Varying a Nanobody Against a YCII-Related Domain-Containing Protein

The surface this nanobody covers on its target, a YCII-related domain-containing protein, is largely helical and mixes nonpolar side chains with charged ones. All structures and outcomes here come from computer prediction, with nothing measured in the laboratory.

Target sequence: MTSFAVHYTYADRPESLDAVRPEHRAFLRALLEAGTLLASGPLVGPSTEQPAGEDGHEGDGTPGALLLVRGRDVADVLSVLDDDPFARAGLVAHRSVRRWDPVIGPFAS

Starting binder: EVQLVESGGGLVQPGGSLRLSCAASGFTFKVHSMSWVRQAPGKGLEWIGRILVLGTTEYNPSLKSLVTISRDNSKNTLYLQMNSLRAEDTATYYCARPSPGALPSRENGLEGLAYWGQGTTVTVSS

Here is the predicted structure of the unmutated complex.
Amino acid sequence: MTSFAVHYTYADRPESLDAVRPEHRAFLRALLEAGTLLASGPLVGPSTEQPAGEDGHEGDGTPGALLLVRGRDVADVLSVLDDDPFARAGLVAHRSVRRWDPVIGPFAS
Amino acid sequence: EVQLVESGGGLVQPGGSLRLSCAASGFTFKVHSMSWVRQAPGKGLEWIGRILVLGTTEYNPSLKSLVTISRDNSKNTLYLQMNSLRAEDTATYYCARPSPGALPSRENGLEGLAYWGQGTTVTVSS
């Protein structure tokens, strides 16, 4: 079973995000209970390594999230997360998925 | 590998009812949305509806009074209940799962479906 790090960048729609957030969290709790989600949480503040202003979506302080998700492959993870109420409402402006192999910490095998 | 196998088709009289099943394997069924689609002889594909991870269903408005989609996550099985069947409901019925990386459209229920079963045939005739 393989793990993945997923980064969301949210659309600049704070009222819509607040309105959908309860359903988004219910979705994430269902994934947690299924063993598919390991952890999730918001990403706060700018990245110290990202140049300001170039692409404008990551590292510039734009609201986002990290999700740690189990799946068979990247395609499986994306198929699951397409059902996220935030994604269905068009509130995830960008997302990336990378394989994550934890070797130290509570998620290490 | 993803496998979807429909069953429960057959001959039914007009006004009758039928429940179709779709047995799923090769993926974690309960964390994926699932769709039913049909194709009448000589016609294109018609999306029937879908069931989301949290159990919410969305239906083709022209069919919503005739069908009910449900799932049993403990059996990895998707169901389609059809009632008051008419001759025009004669079709091959398929279950399907969304493609990876596609965000399904509310207006195009066929878009983003990548994994399909072989279908089960329903014939409504007296």

Each step mutates the incumbent, the best binder so far, and is compared with it. The binder's three binding loops are CDR1, CDR2 and CDR3. Numbering runs sequentially along each chain and follows no antibody scheme.

1. Problem: With lysine 30 to arginine and leucine 103 to isoleucine, is predicted binding better, worse or the same? Solution: Better, and both mutations are kept. In CDR1, Arg30 still rests against target Ala34 and adds a hydrogen bond to the backbone of target Glu33. In CDR3, Ile103 retains target Asp82 and also reaches Ala87. Either mutation could be responsible.

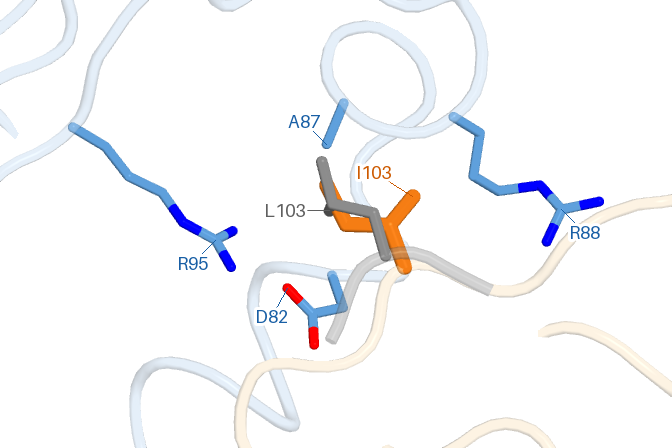
Leucine 103 (gray) to isoleucine (orange), with target Asp82, Ala87, Arg88 and Arg95 in blue. The close-ups each come from a single predicted structure, whose polar contacts are dashed; the text counts only contacts that most of the models share.

2. Problem: Would arginine 30 to histidine, histidine 32 to lysine and leucine 52 to tyrosine make modelled binding worse or better? Solution: Far worse. The incumbent's Arg30 meets target Glu33 and Ala34, its His32 target Ser79 and Val80, and its Leu52 target Arg88. The variant cannot be placed reliably, and no single mutation can be blamed.

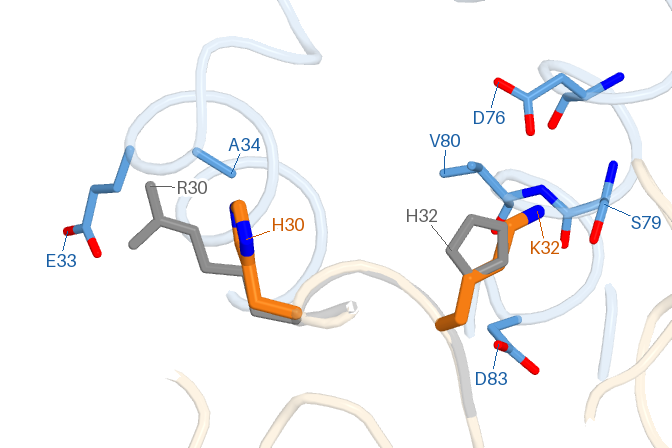
Histidine 32 to lysine and arginine 30 to histidine, overlaid on the earlier pose near target Glu33, Ala34, Ser79 and Val80.

3. Problem: If the binder carried proline 104 to histidine, would predicted binding strengthen? Solution: No, it would stay about the same, so proline remains. This CDR3 residue only grazes target Asp82, Asp83 and Arg88, and histidine makes no lasting contact, so there seems little to lose.

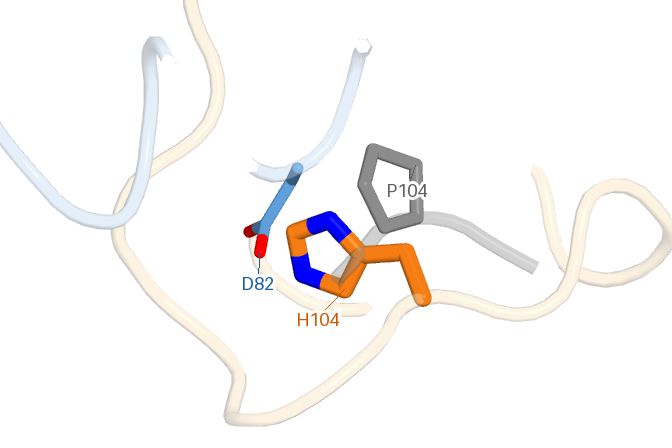
Proline 104 to histidine near target Asp82, with the old binder overlaid on the new pose.

4. Problem: Is a variant with arginine 30 to valine and arginine 50 to glutamine predicted to bind better, worse or the same? Solution: Worse. Val30 loses the hydrogen bond to target Glu33 and only brushes Ala34. In CDR2, Gln50 removes a positive charge beside target Arg88, but any relief from repulsion fails to rescue the pair.

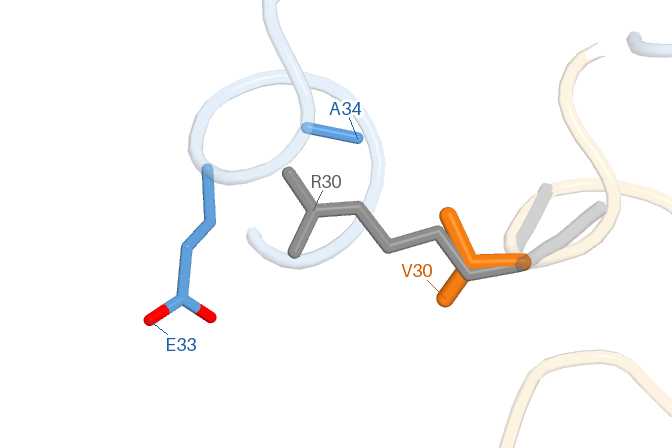
Arginine 30 to valine beside target Glu33 and Ala34.

5. Problem: Hypothetically, would proline 100 to alanine worsen or improve computed binding? Solution: Improve it, and alanine is kept. Ala100 in CDR3 holds target Ala75 and adds Leu78. Binder Leu52 and Val53 gain contacts with target Asp83 as binder Ser33 loses its hydrogen bonds there, and binder Arg97 gains a salt bridge to target Asp76. Removing proline's rigid ring may let the loops resettle.

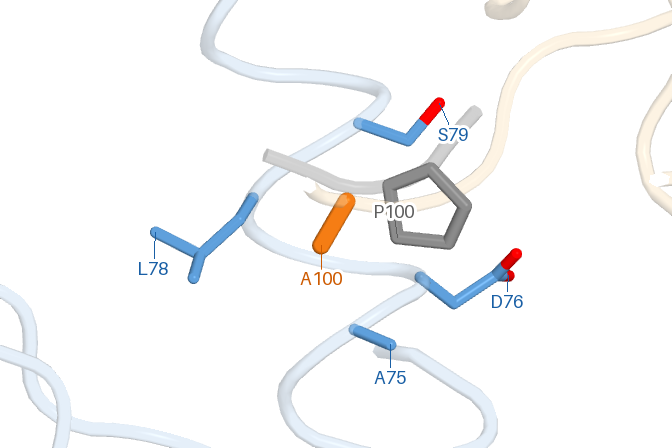
Proline 100 to alanine beside target Ala75, Asp76, Leu78 and Ser79.

6. Problem: With arginine 50 to aspartate, would modelled binding get stronger? Solution: No, it would weaken sharply. Arg50 lies near target Arg88, so an opposite charge looks attractive, yet no trustworthy pose emerges. Simple charge pairing does not explain this.

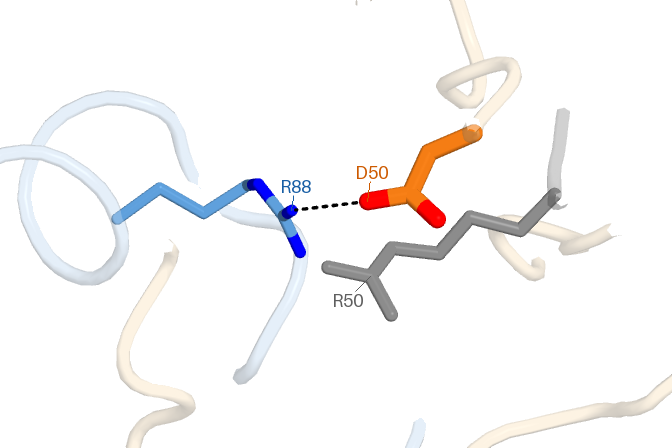
Arginine 50 to aspartate near target Arg88.

7. Problem: Do leucine 52 to asparagine, valine 53 to asparagine and alanine 100 to phenylalanine leave predicted binding better, worse or the same? Solution: Far worse, with no dependable placement. Leu52 lies against target Asp83 and Arg88, Val53 against target Phe27 and Asp83, and Ala100 against target Ala75 and Leu78. Polar amides may spoil the CDR2 packing, or the ring may crowd CDR3.

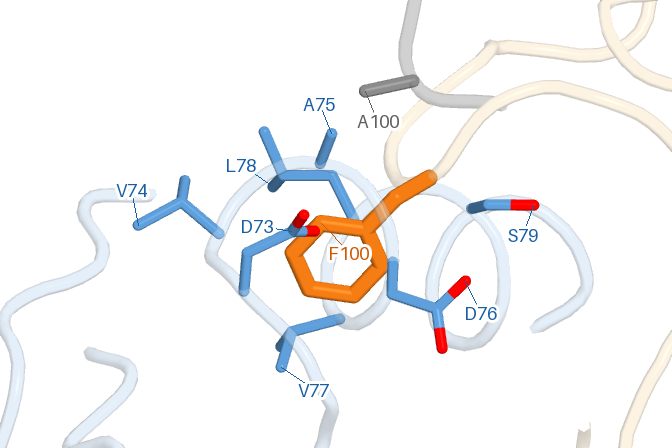
Alanine 100 to phenylalanine, overlaid on the earlier pose near target Ala75, Leu78 and Ser79.

8. Problem: Would arginine 30 to isoleucine make expected binding worse or better? Solution: Worse. Isoleucine preserves contact with target Ala34 but loses the salt bridge that arginine now makes with target Glu33, suggesting that the polar interaction matters.

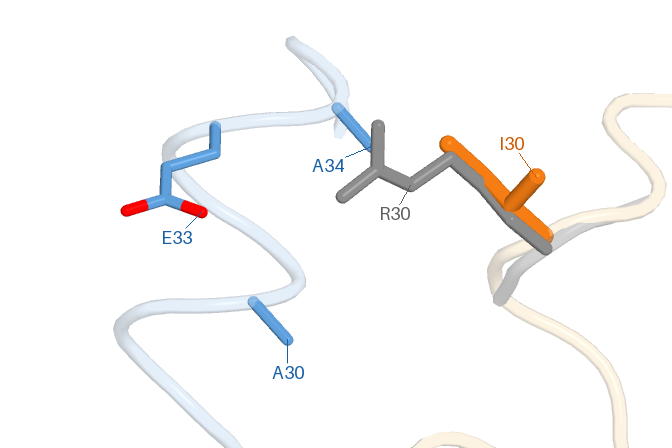
Arginine 30 to isoleucine beside target Ala30, Glu33 and Ala34.

9. Problem: If the binder carried glycine 26 to aspartate, serine 99 to glycine and alanine 102 to isoleucine, would predicted binding strengthen? Solution: Yes, and all three join the incumbent. Like their predecessors, they only skim the surface: Asp26 at target Arg72, Gly99 at target Ser79 and Asp82, and Ile102 at target Asp82. Binder Arg97 gains a hydrogen bond to target Ser79, so the benefit may be indirect.

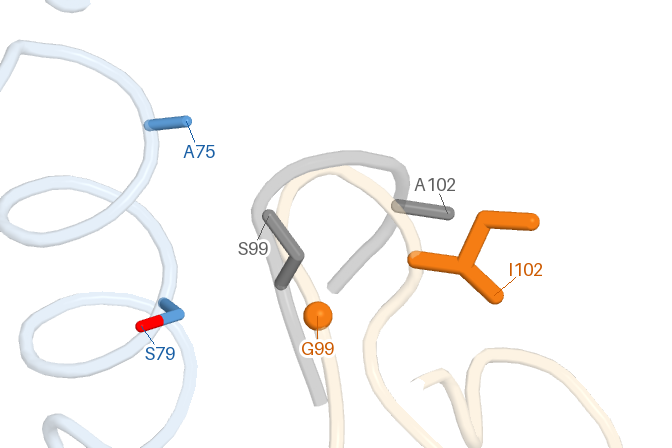
Serine 99 to glycine and alanine 102 to isoleucine, with target Ala75 and Ser79.

10. Problem: Is modelled binding better, worse or the same with arginine 50 to threonine? Solution: Far worse. Threonine removes the like charge near target Arg88 but finds no stable contact, and binder Arg97 loses its bond to target Ser79. Arg50 may help support the loops, which would fit the glutamine and aspartate results too.

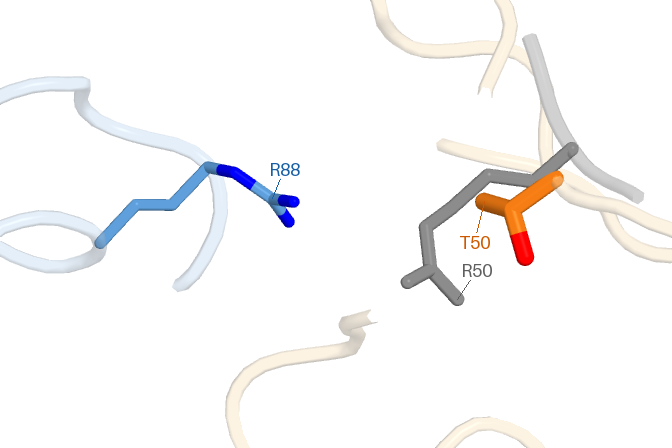
Arginine 50 to threonine near target Arg88.

11. Problem: Would leucine 52 to phenylalanine make computed binding worse or better? Solution: Neither, so leucine stays. Both nonpolar side chains lean on target Arg88. Binder Arg50 is no longer close to that charge, with no evident benefit.

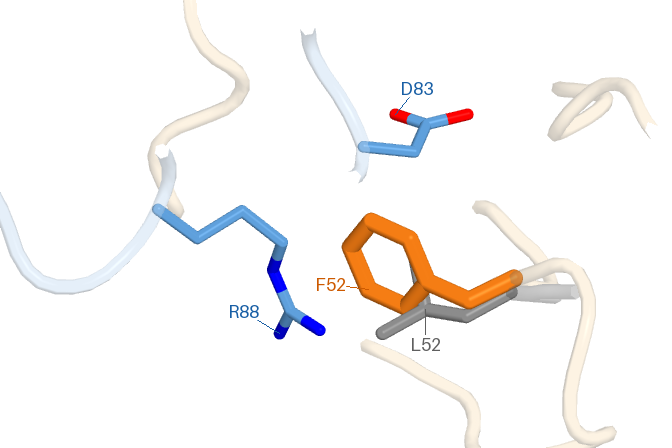
Leucine 52 to phenylalanine beside target Asp83 and Arg88.

12. Problem: Would phenylalanine 27 to glutamate, arginine 97 to tyrosine and proline 104 to glutamate strengthen predicted binding? Solution: No, it would weaken greatly. Tyr97 loses the hydrogen bond to target Ser79, neither glutamate holds a contact, and binder His32 leaves target Val80. A new salt bridge from binder Arg106 to target Asp83 does not compensate. The three effects cannot be separated.

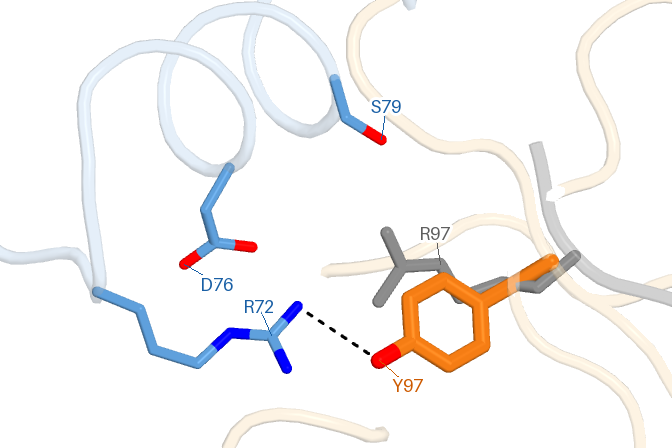
Arginine 97 to tyrosine near target Arg72, Asp76 and Ser79.

13. Problem: Is the valine 31 to tyrosine variant expected to bind better than, worse than or the same as the incumbent? Solution: Far better, and it takes over. Valine in CDR1 touches target Leu31 and Val80. Tyrosine lies against target Met1, Thr36, Arg70, Gly71, Asp76 and Val80, hydrogen bonds to the Arg70 backbone, and pairs its own backbone with that of Val80. Its long, hydroxyl-tipped ring apparently fills a site beyond valine's reach. Binder Thr28 and His32 also gain hydrogen bonds to target Asp76, although some packing is lost, including binder Arg30 against target Ala34.

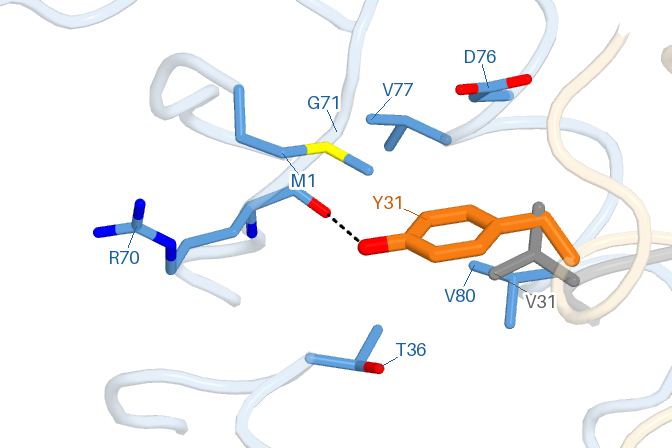
Valine 31 to tyrosine among target Met1, Thr36, Arg70 and Val80, with the old binder overlaid on the new pose.

14. Problem: Hypothetically, would phenylalanine 27 to asparagine and tyrosine 31 to isoleucine worsen or improve modelled binding? Solution: Worsen it greatly, leaving the pose uncertain. Binder Phe27 only grazes target Arg72, so losing tyrosine's ring and hydroxyl is the likelier cause, though this is not isolated.

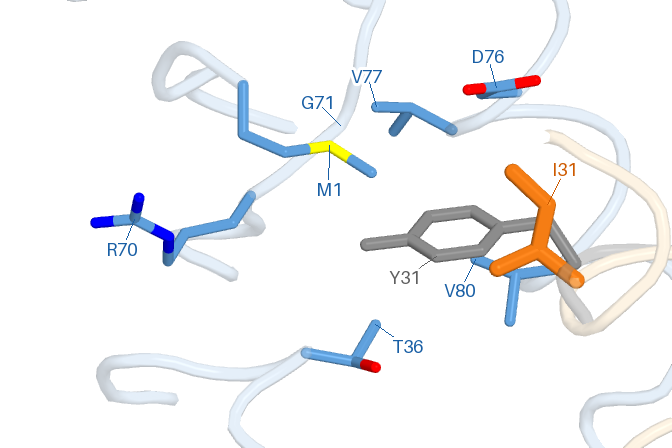
Tyrosine 31 to isoleucine, overlaid on the earlier pose near target Met1, Arg70 and Val80.

15. Problem: With tyrosine 31 to aspartate and isoleucine 103 to tryptophan, would predicted binding get stronger? Solution: No, it would be far weaker, with no reliable pose. Aspartate would put a negative charge near target Asp76, while tryptophan may be too bulky where Ile103 meets target Asp82, Ala87 and Arg88.

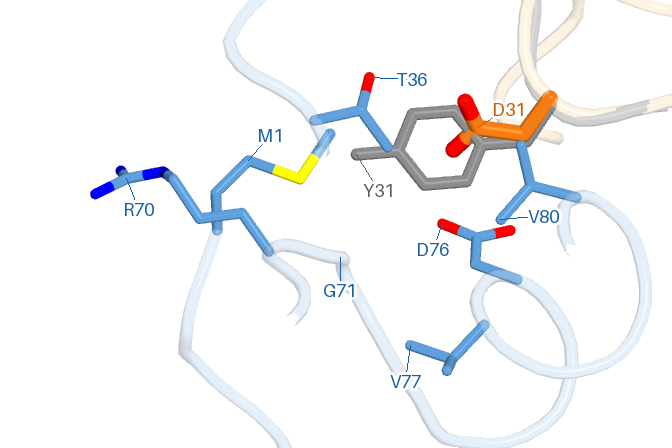
Tyrosine 31 to aspartate, overlaid on the earlier pose near target Arg70, Asp76 and Val80.

16. Problem: Does glycine 101 to serine leave computed binding better, worse or the same? Solution: Far worse. The Gly101 backbone hydrogen bonds to target Asp82, whereas serine loses that bond and merely brushes target Leu78 and Arg95. CDR3 may need a backbone shape that glycine adopts most easily.

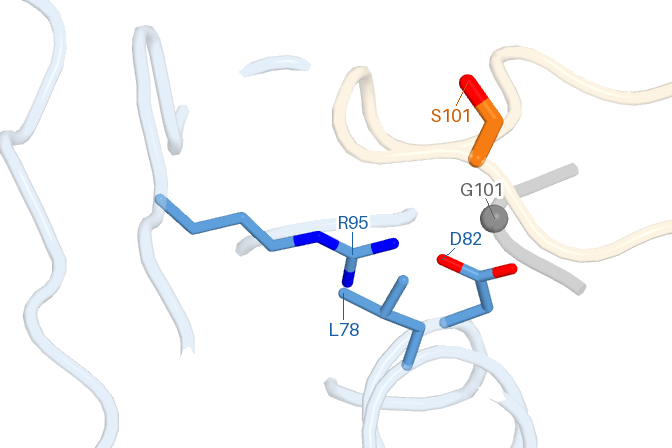
Glycine 101 to serine near target Leu78, Asp82 and Arg95.

17. Problem: Would alanine 100 to methionine make predicted binding worse or better? Solution: Far worse. Alanine now rests on target Ala75 alone, and methionine adds Leu78. The contacts do not explain the loss, but the long side chain may strain the loop.

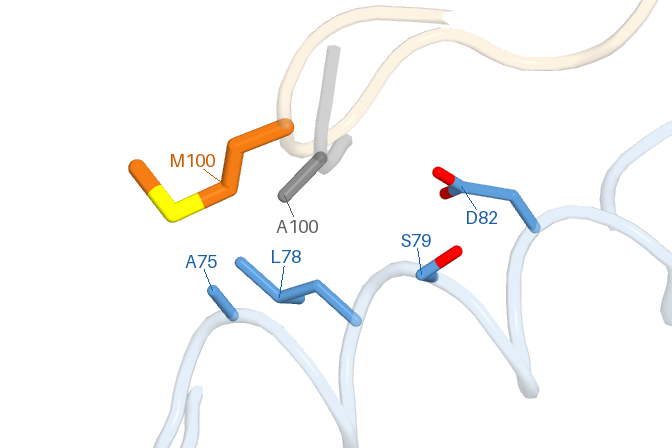
Alanine 100 to methionine beside target Ala75, Leu78, Ser79 and Asp82.

18. Problem: If the binder carried arginine 106 to glutamine, would modelled binding strengthen? Solution: No, it would stay about the same, and arginine remains. This CDR3 mutation gives up both packing against target Arg88 and a like charge beside it, effects that may cancel.

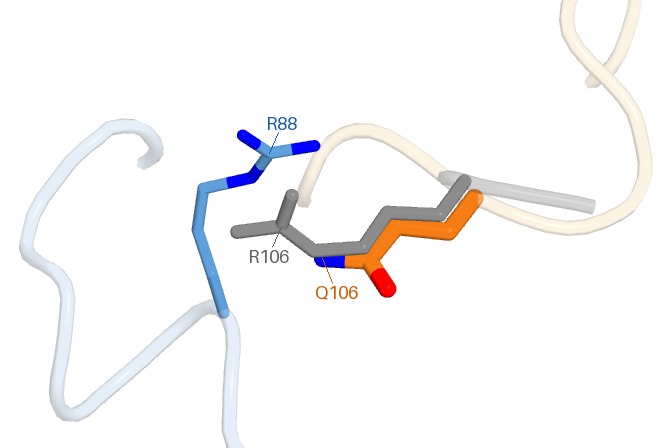
Arginine 106 to glutamine near target Arg88.

19. Problem: Is expected binding better, worse or the same with alanine 100 to valine? Solution: Worse. Valine keeps target Ala75 and adds Leu78, while binder Tyr31 gains a backbone hydrogen bond to target Ser79 and binder Leu54 reaches target Leu31. Extra contact again fails to help, suggesting that position 100 suits a small residue.

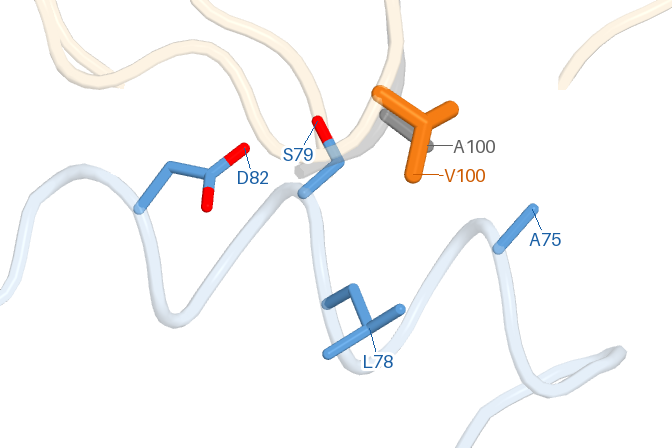
Alanine 100 to valine beside target Ala75, Leu78, Ser79 and Asp82.

The best design overall comes from step 13 and is predicted to bind far better than the start, with a confidently modelled interface. It carries Asp26, Arg30, Tyr31, Gly99, Ala100, Ile102 and Ile103.

Final binder: EVQLVESGGGLVQPGGSLRLSCAASDFTFRYHSMSWVRQAPGKGLEWIGRILVLGTTEYNPSLKSLVTISRDNSKNTLYLQMNSLRAEDTATYYCARPGAGIIPSRENGLEGLAYWGQGTTVTVSS

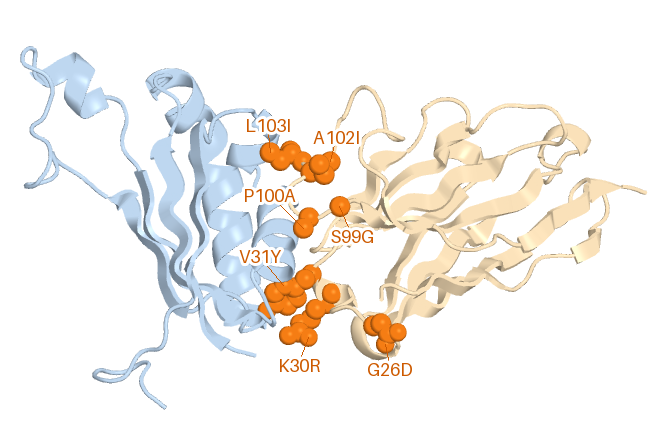
The final complex, with the target pale blue, the binder pale orange and side chains that differ from the start as orange spheres.

In CDR1, the predictions favor tyrosine at position 31, reaching the backbone of target Arg70, with polar Thr28 and His32 bonding to target Asp76. Arginine is preferred at 30, although that evidence predates Tyr31. In CDR2, nonpolar Leu52, Val53 and Leu54 cover target Phe27, Ala30, Val80 and Asp83, while binder Glu58 pairs with target Arg88. In CDR3, the predictions favor a small alanine at 100 and glycine at 101, with the backbones of 101 and 102 bonding to target Asp82, and binder Ile103 and Pro104 packing alongside.

They disfavor larger side chains at 100 or 101, giving up the ring at 31, and replacing binder Arg50 merely because it sits near a like charge.